A nanobody against a four-helix bundle protein

The surface covered by this nanobody lies across two helices of a four-helix bundle protein from Pseudomonadota. It mixes hydrophobic side chains with polar and charged ones, and all three CDR loops of the starting design reached it. Structure-based predictions, not measurements, are the source of every structure and binding effect described here.

Target sequence: MFVKYDELRVYKLAYSSALDIHHQSLQFPKIEQYGGLADQLRCSSKSICANIAEGLEKLSSRDEEKRFLSIARGSCAEVIIWLKFCRDLKYLSAESSAQFIQNYDDISKMIYAMIQKRKKNS

Starting nanobody: QVQLAESGGGLVQPGGSLRLSCSASGGSVLPYVMGWYRQAPGKQRELVASILGIFAPLTNYADSVKGRFTISRDNVEKRVYLEMNNLKPEDTAVYYCNAERGNSEYWGQGTQVTVSS

Predicted complex (target, then binder):
């Protein structure tokens, strides 16, 4: 049975996380809103969702699914980097930054497990 | 490893209120996905309320509790709450705290809520 991407736990988590990122980024200094950390965070966090959806929505080969999921994992790493900057620049509290960083690490591990499953079945 | 502990259960009259609390330990942060489930004797465990996210959280409620129950989270104290108002006898159950972290799921031991005259 084909499972739609929007029913996946990892997709729901990534989507909600991107909304949280968007919400918090609006409070960053104006210099960050265009081309800065707010823009980078919004783009990278939403890219995770798009790449999960792209990998699973089409009748893709297992190699194509793994490719898109790998890109999504790369975007997780990118979001974590930007979050560390936001923490150290005090745009986010230590507690908020820790929450986001743990969450994206969890998403990354969930995507990794999906990739490994595709390798075993190929 | 996350460990969950519920508190705040008890005996209350119909129409009364209770506030359940769930503490999370064993991790540096409160899990992003938290919820409350309940199980009455002889029935299946059912979702009562869930909360997903931190700052713009998405909440979901069972139809039977909408408008009466409110889930909330405190990320500093690492707690999740269930405020239960206008309680009815059919709300009588053991209430369980639940957390999801990655592909893992964690459960508390439960707290008894009894609504009776």
């Amino acid at each position: 049975m084909f499972v739609k991407y929007d029913e996946l736990r990892v997709y729901k988590l990534a989507y909600s996380s991107a909304l949280d990122i968007h919400h918090q980024s609006l409070q960053f200094p104006k210099i960050e809103q265009y081309g800065g950390l707010a823009d980078q965070l919004r783009c990278s966090s939403k890219s995770i969702c798009a790449n999960i959806a792209e990998g699973l929505e089409k009748l893709s080969s297992r190699d194509e699914e793994k490719r898109f999921l790998s890109i999504a994992r790369g975007s997780c790493a990118e979001v974590i980097i930007w979050l560390k900057f936001c923490r150290d620049l005090k745009y986010l509290s230590a507690e908020s930054s820790a929450q986001f960083i743990q969450n994206y690490d969890d998403i990354s591990k969930m995507i990794y497990a999906m990739i490994q499953k595709r390798k075993k079945n190929s | 490893q996350v460990q969950l502990a519920e508190s705040g259960g008890g005996l209350v009259q119909p129409g009364g209120s209770l506030r359940l609390s769930c503490s999370a330990s064993g991790g540096s942060v409160l899990p992003y996905v938290m919820g409350w489930y309940r199980q009455a004797p002889g029935k299946q465990r059912e979702l009562v309320a869930s909360i997903l996210g931190i700052f713009a959280p998405l909440t979901n409620y069972a139809d039977s509790v909408k408008g009466r129950f409110t889930i909330s989270r405190d990320n500093v104290e690492k707690r999740v709450y269930l405020e239960m108002n206008n309680l009815k006898p059919e709300d009588t159950a053991v209430y369980y705290c639940n957390a999801e972290r990655g592909n893992s799921e964690y459960w508390g031991q439960g707290t008894q809520v009894t609504v009776s005259s």

Residues are numbered sequentially along each chain, without an antibody numbering scheme. Every substitution was in the binder, and each trial was built on and compared with the current lead, initially the starting design.

1. L30->T/F55->N made predicted binding much weaker, and no reliable pose emerged. Binder L30, in CDR1, had only grazed target Q99, whereas F55, in CDR2, had lain against target D20, H23, Q24, S96 and F100. A small polar amide would cover that patch poorly, so losing the ring was the likelier cause, though the two changes were not separated.

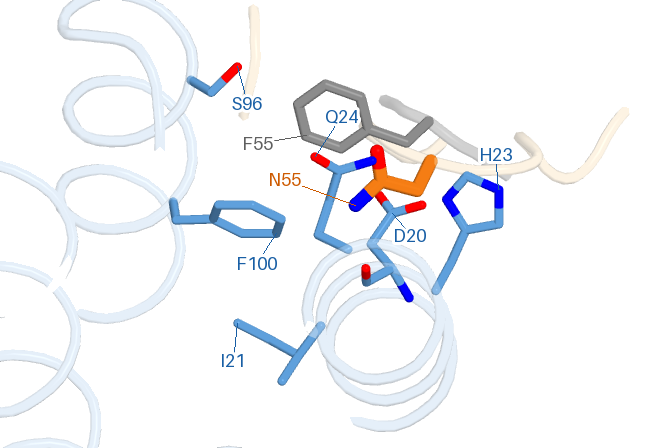
F55->N, overlaid on the earlier pose near target D20, H23, Q24, S96 and F100, with the old side chain gray, the new one orange and target residues blue. Throughout, dashed lines are the polar contacts of just the one model drawn; a bond that most other predictions lack is treated as absent in the text.

2. N103->D, in CDR3, left predicted affinity about the same. The asparagine had brushed target R9, M110 and A113. The aspartate packed against M110 and made a backbone hydrogen bond to R9, while binder L30 gained one to target Q99. The added charge formed no salt bridge with the nearby arginine, and the substitution was not kept.

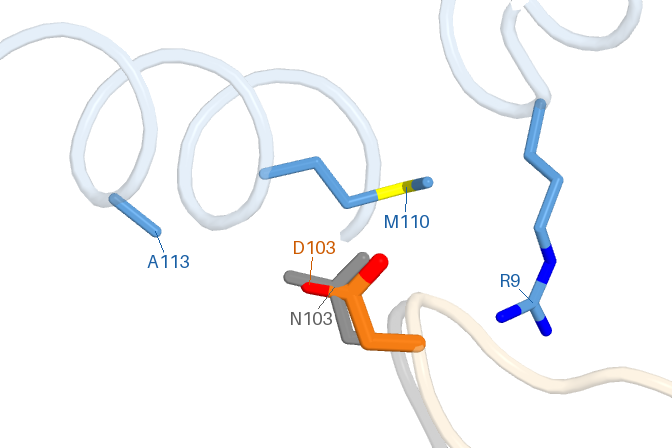
Binder N103->D beside target R9, M110 and A113.

3. Y32->L/E100->V was strongly disfavored by the calculation, which gave no dependable pose. Binder Y32, in CDR1, had packed against target L13, S16, S17 and N103 and hydrogen-bonded to D20. Binder E100, in CDR3, had formed a salt bridge with target R9. Neither aliphatic replacement could supply those polar interactions, and either loss may have mattered.

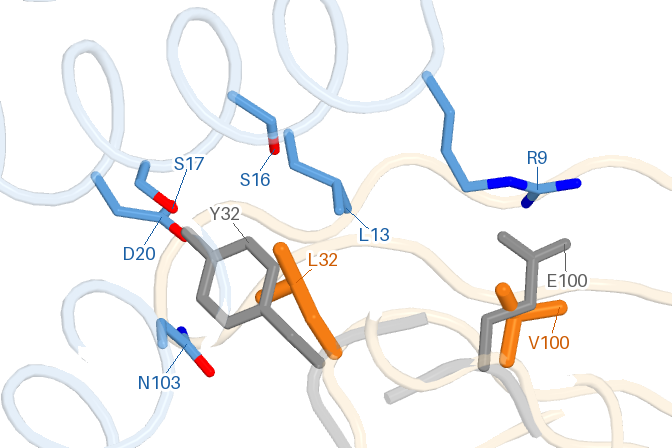
Y32->L/E100->V with target R9, L13, S16, S17, D20 and N103.

4. With Y32->M/L58->Y, predicted affinity was lower. The methionine still reached target L13 and N103 but lost S16, S17 and the hydrogen bond to D20. In CDR2, the tyrosine at 58 only skimmed target Y15, S16 and L19, where leucine had packed against L19. Binder V33 and L52 picked up target L13, but L52 lost its hold on S16, suggesting a looser fit along this helix.

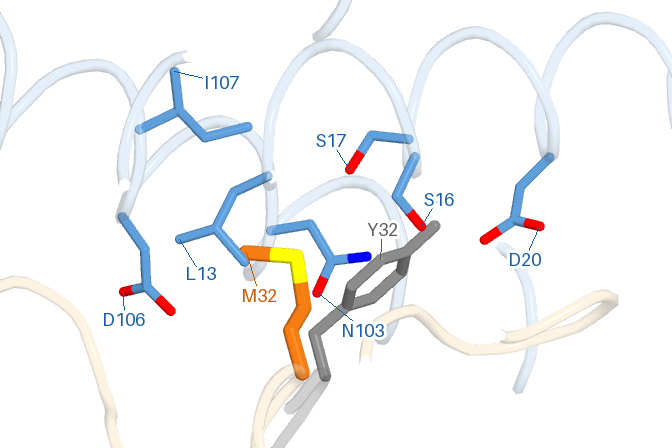
Y32->M with target L13, S16, S17, D20 and N103.

5. F55->W/L58->S gave much stronger predicted binding and became the current lead. The tryptophan kept the phenylalanine's contacts, including the backbone hydrogen bond to target D20, and also reached Q99. The serine gave up the packing on target L19 and found no lasting partner. Elsewhere, binder L30 gained a backbone hydrogen bond to target Q99, and binder N103 settled against target M110. Fuller coverage of both helices by the larger indole was a plausible explanation, although this trial alone could not assign the credit.

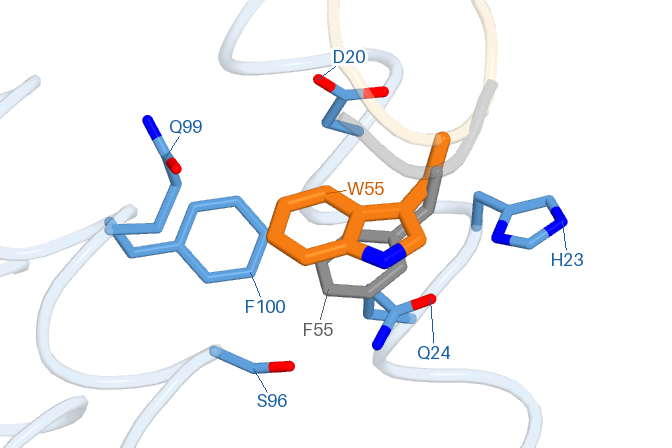
F55->W among target D20, H23, Q24, S96, Q99 and F100.

6. Y32->F/A56->F was expected to reduce affinity sharply. Phenylalanine at 32 preserved the ring's packing but, lacking the hydroxyl, lost the hydrogen bonds to target D20 and the S16 backbone. Binder F56, in CDR2, kept its backbone bond to D20 and added packing on target L19. Meanwhile binder W55 lost target H23 and Q99, and L30 lost its bond to Q99. The missing hydroxyl, crowding next to the tryptophan, or both could have been responsible.

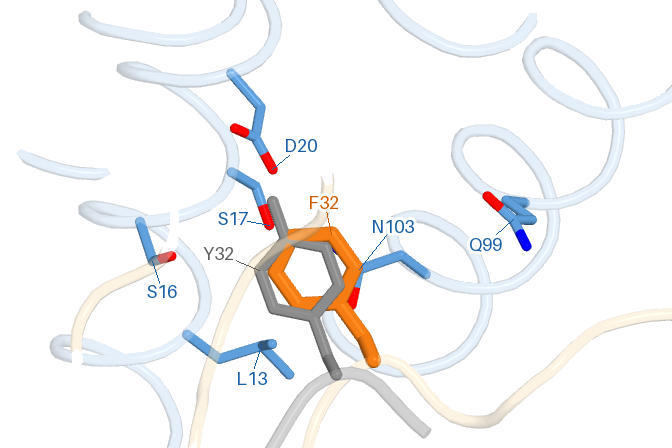
Y32->F with target L13, S16, S17, D20, Q99 and N103.

7. For N103->L, predicted binding was essentially unchanged, and the current lead stood. Leucine kept the packing on target M110 but lost the asparagine's hydrogen bond to R9, while binder A56 gained contact with target H23. With an acid and a hydrophobe both tolerated, binder position 103 seemed to impose little chemical preference.

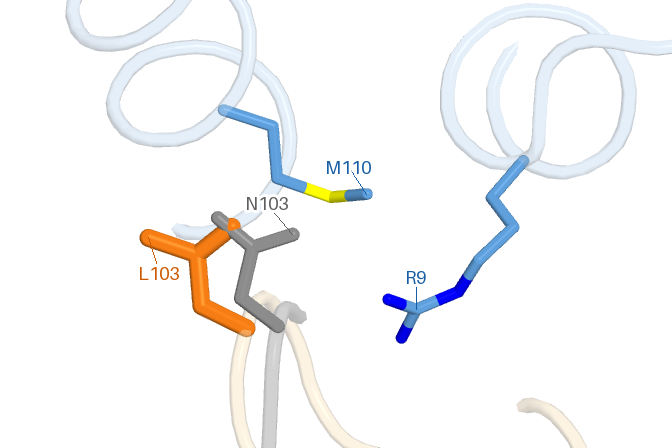
Binder N103->L beside target R9 and M110.

8. L52->N/N103->Q lowered predicted affinity. Binder L52, in CDR2, had packed against target K12 and S16 and made a backbone hydrogen bond to S16, a residue the asparagine merely grazed. Glutamine at 103 retained target M110 but not the bond to R9, and binder A56 again picked up target H23. Since leucine at 103 had done the same without penalty, the lost hydrophobic packing at 52 was the more probable cause.

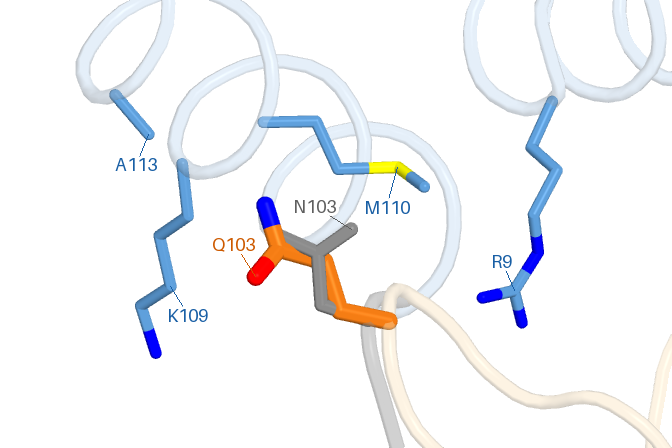
Binder N103->Q near target R9, K109, M110 and A113.

9. V29->L, in CDR1, led to far weaker predicted binding and no trustworthy pose. The valine had rested against target A98, Q99 and Q102. Leucine is also hydrophobic, but it is longer and branches farther from the backbone. The site may have had too little room for it, or the loop may have depended on valine's shape.

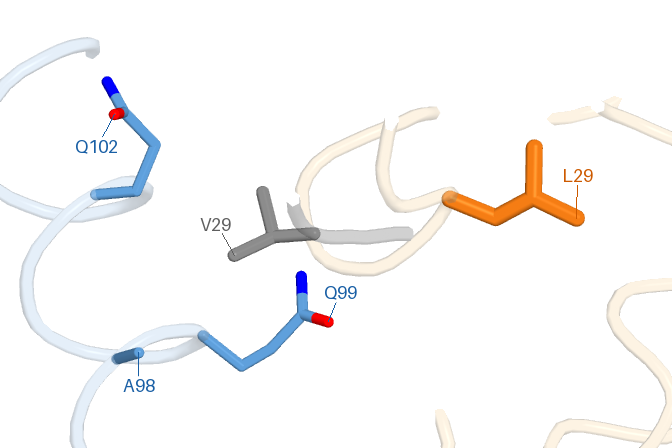
V29->L, overlaid on the earlier pose beside target A98, Q99 and Q102.

10. The calculation favored L30->R/V33->G, and both substitutions were carried forward. Arginine kept the backbone hydrogen bond to target Q99 and added another hydrogen bond to that residue. Binder position 33, also in CDR1, had no persistent target contact before or after. A salt bridge appeared between binder framework residue K78 and target E95. Glycine may have let the loop settle differently, but the contribution of each substitution remained unresolved.

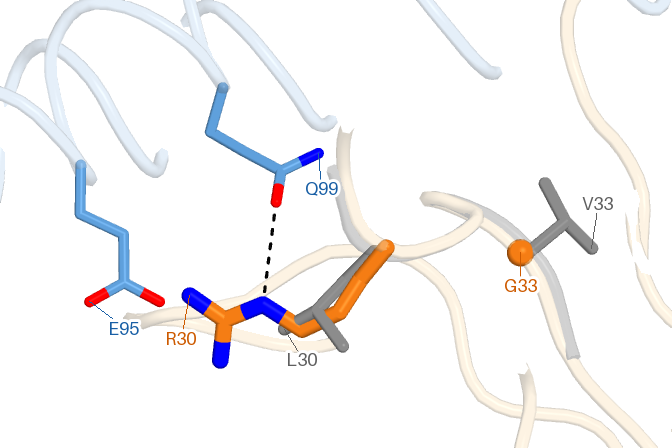
L30->R/V33->G with target E95 and Q99.

11. Predicted affinity was far lower for L52->S/P57->Y, which could not be placed reliably on the target. Serine removed most of the side chain that had packed against target K12 and S16. Binder P57 had made only glancing contact with target D20, but its rigid ring may have helped to shape CDR2. Lost packing would agree with trial 8, and a disturbed loop could have added to the cost.

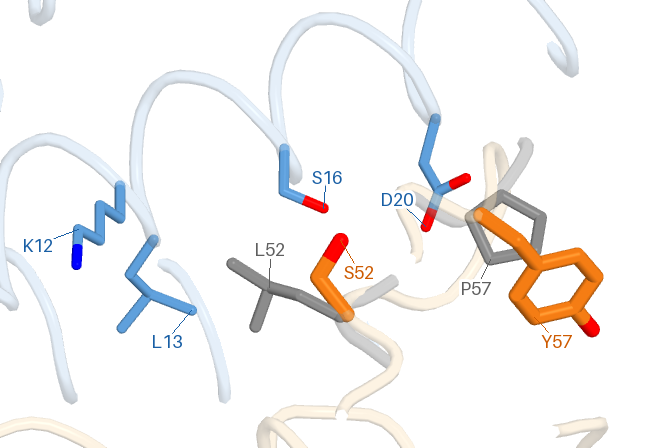
L52->S/P57->Y, overlaid on the earlier pose near target K12, L13, S16 and D20.

12. R30->Q/S104->G made no appreciable difference to predicted binding and was not adopted. Glutamine retained the backbone hydrogen bond to target Q99 and lost the arginine's extra one. At binder position 104, in CDR3, glycine brushed target R9 just as serine had. Unless the two changes offset each other, neither the arginine's charge nor its extra bond was essential.

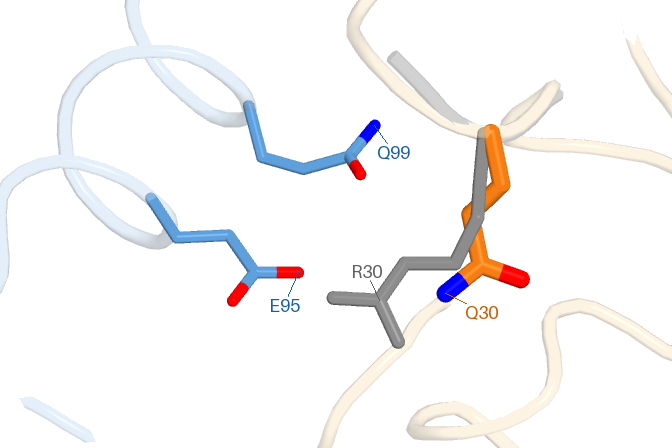
R30->Q near target E95 and Q99.

13. W55->I/S104->W was heavily disfavored by the calculation and yielded no credible pose. The tryptophan at 55 had spanned target D20, H23, Q24, S96, Q99 and F100, a breadth that isoleucine could hardly match. Alongside trial 1, this suggested a need for a broad aromatic face rather than hydrophobicity alone. However, the bulky new residue at 104, where serine had scarcely met target R9, could also have interfered.

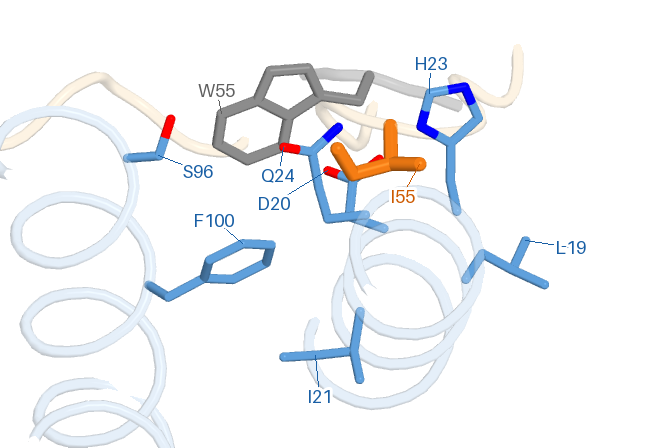
W55->I, overlaid on the earlier pose near target D20, H23, Q24, S96 and F100.

14. Y32->M, this time alone, weakened predicted binding. Methionine packed against target L13, N103 and I107, but lost the packing on S16 and S17 and the hydrogen bonds to D20 and the S16 backbone. Binder L52 also lost packing on target S16, and W55 on H23. New contacts from binder E100 to target R9 and from binder N103 to the target K109 backbone did not compensate. Tyrosine's combination of ring and hydroxyl appeared to suit this partly polar site better than any replacement tried.

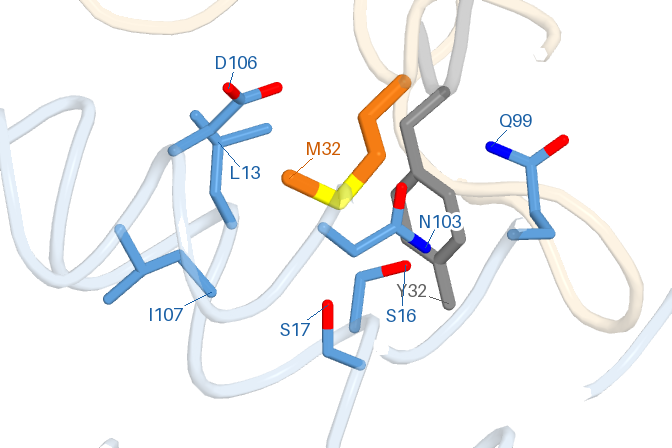
Y32->M with target L13, S16, S17, N103 and I107.

15. S58->L raised predicted affinity, and the variant became the current lead. Serine had made no stable contact, whereas the restored leucine packed against target Y15 and L19, presumably shielding their hydrophobic surfaces from water. This also suggested that the gain in trial 5 had come from the tryptophan, in spite of the accompanying serine.

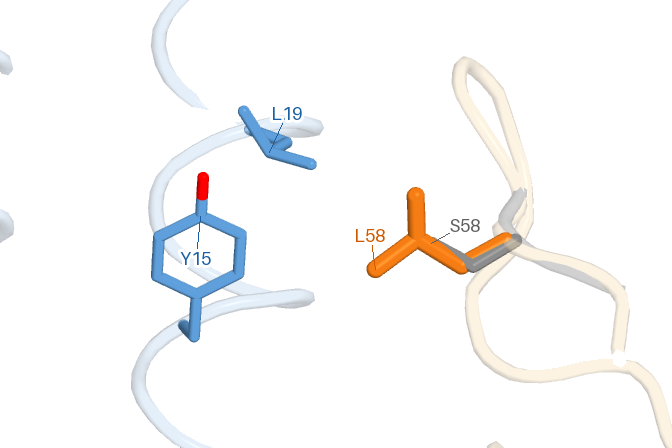
S58->L beside target Y15 and L19.

16. L58->F was expected to reduce affinity. The ring packed against target Y15 and L19 and also reached S16. However, binder G53 lost its backbone hydrogen bond to target S16, and A56 lost its packing on L19 and H23. The larger, stiffer side chain probably nudged CDR2 out of position, consistent with the poor fit of tyrosine here in trial 4.

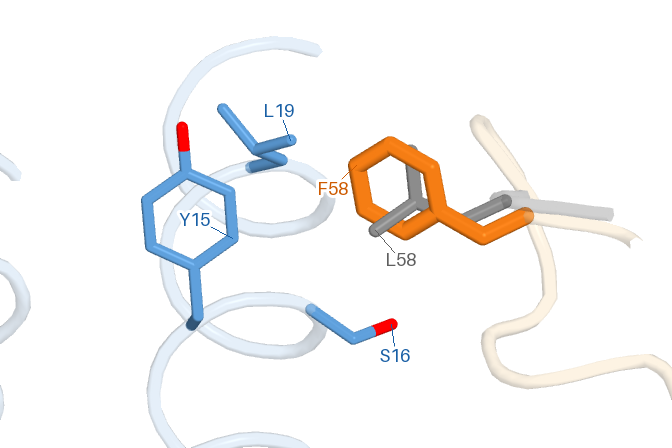
L58->F beside target Y15, S16 and L19.

17. With G102->N, in CDR3, predicted binding was weaker. The glycine had lain lightly against target R9, L13, D106 and M110, while the asparagine only brushed D106 and K109. The neighboring binder residue R101 lost its salt bridge to target D106 and its packing on Q102. Contact with target Q99 was gained by binder Y32 but lost by W55. Glycine's small size or backbone freedom probably allowed the loop to position R101.

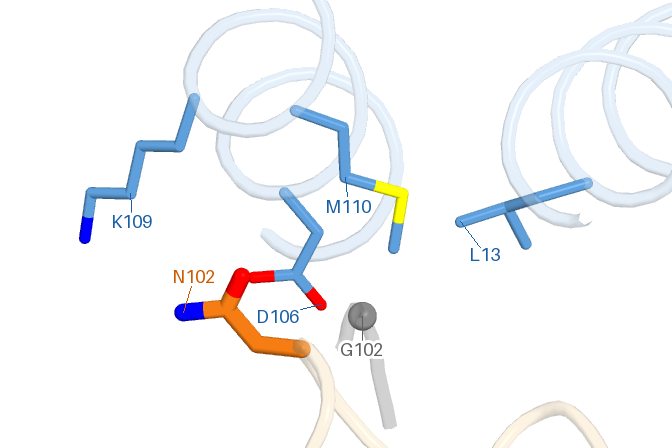
Binder G102->N near target L13, D106, K109 and M110.

The best design overall came from trial 15. It differed from the start by L30->R/V33->G/F55->W, with leucine back at 58. Its predicted binding was much stronger than that of the starting design, and its interface was modelled with confidence.

Final nanobody: QVQLAESGGGLVQPGGSLRLSCSASGGSVRPYGMGWYRQAPGKQRELVASILGIWAPLTNYADSVKGRFTISRDNVEKRVYLEMNNLKPEDTAVYYCNAERGNSEYWGQGTQVTVSS

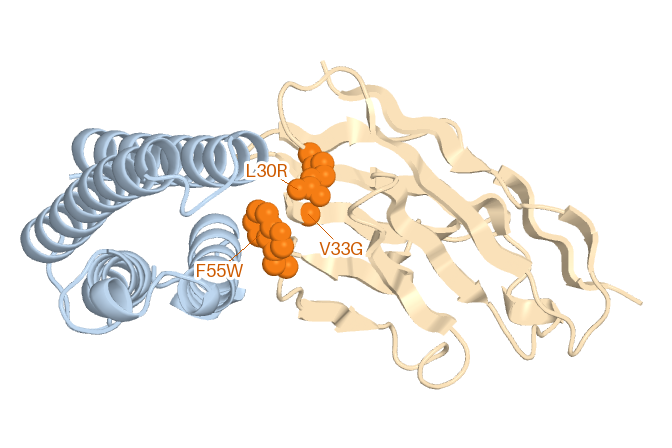
The whole final complex, with the target pale blue, the binder pale orange and the side chains that differ from the start shown as orange spheres.

On this target, the predictions favor a binder anchored around target S16 and D20. Binder Y32 packs there and hydrogen-bonds to both, while the CDR2 backbone binds S16 through positions 52 and 53 and D20 through 54 to 56. Binder position 55 appears to need a broad aromatic, preferably tryptophan, reaching from target H23 and Q24 across to S96, Q99 and F100. Medium-sized aliphatic side chains suit the flanks, with leucine at 52 against target K12 and S16 and leucine at 58 against Y15 and L19.

Along the other helix, the predictions favor a compact valine at binder position 29, a backbone hydrogen bond from 30 to target Q99, and salt bridges from binder K78 and R101 to target E95 and D106, respectively. Glycine suits binder position 102, whereas 30 and 103 accept some variety, and glycine at 33 was favored only as part of a pair. The calculations argue against extra bulk at binder positions 29 and 102, an aromatic or a serine at 58, and replacing Y32. On evidence from paired substitutions, they also discourage small polar residues at 52 and loss of the ring at 55. An added local contact was no sure gain in predicted affinity, especially when neighboring residues lost theirs.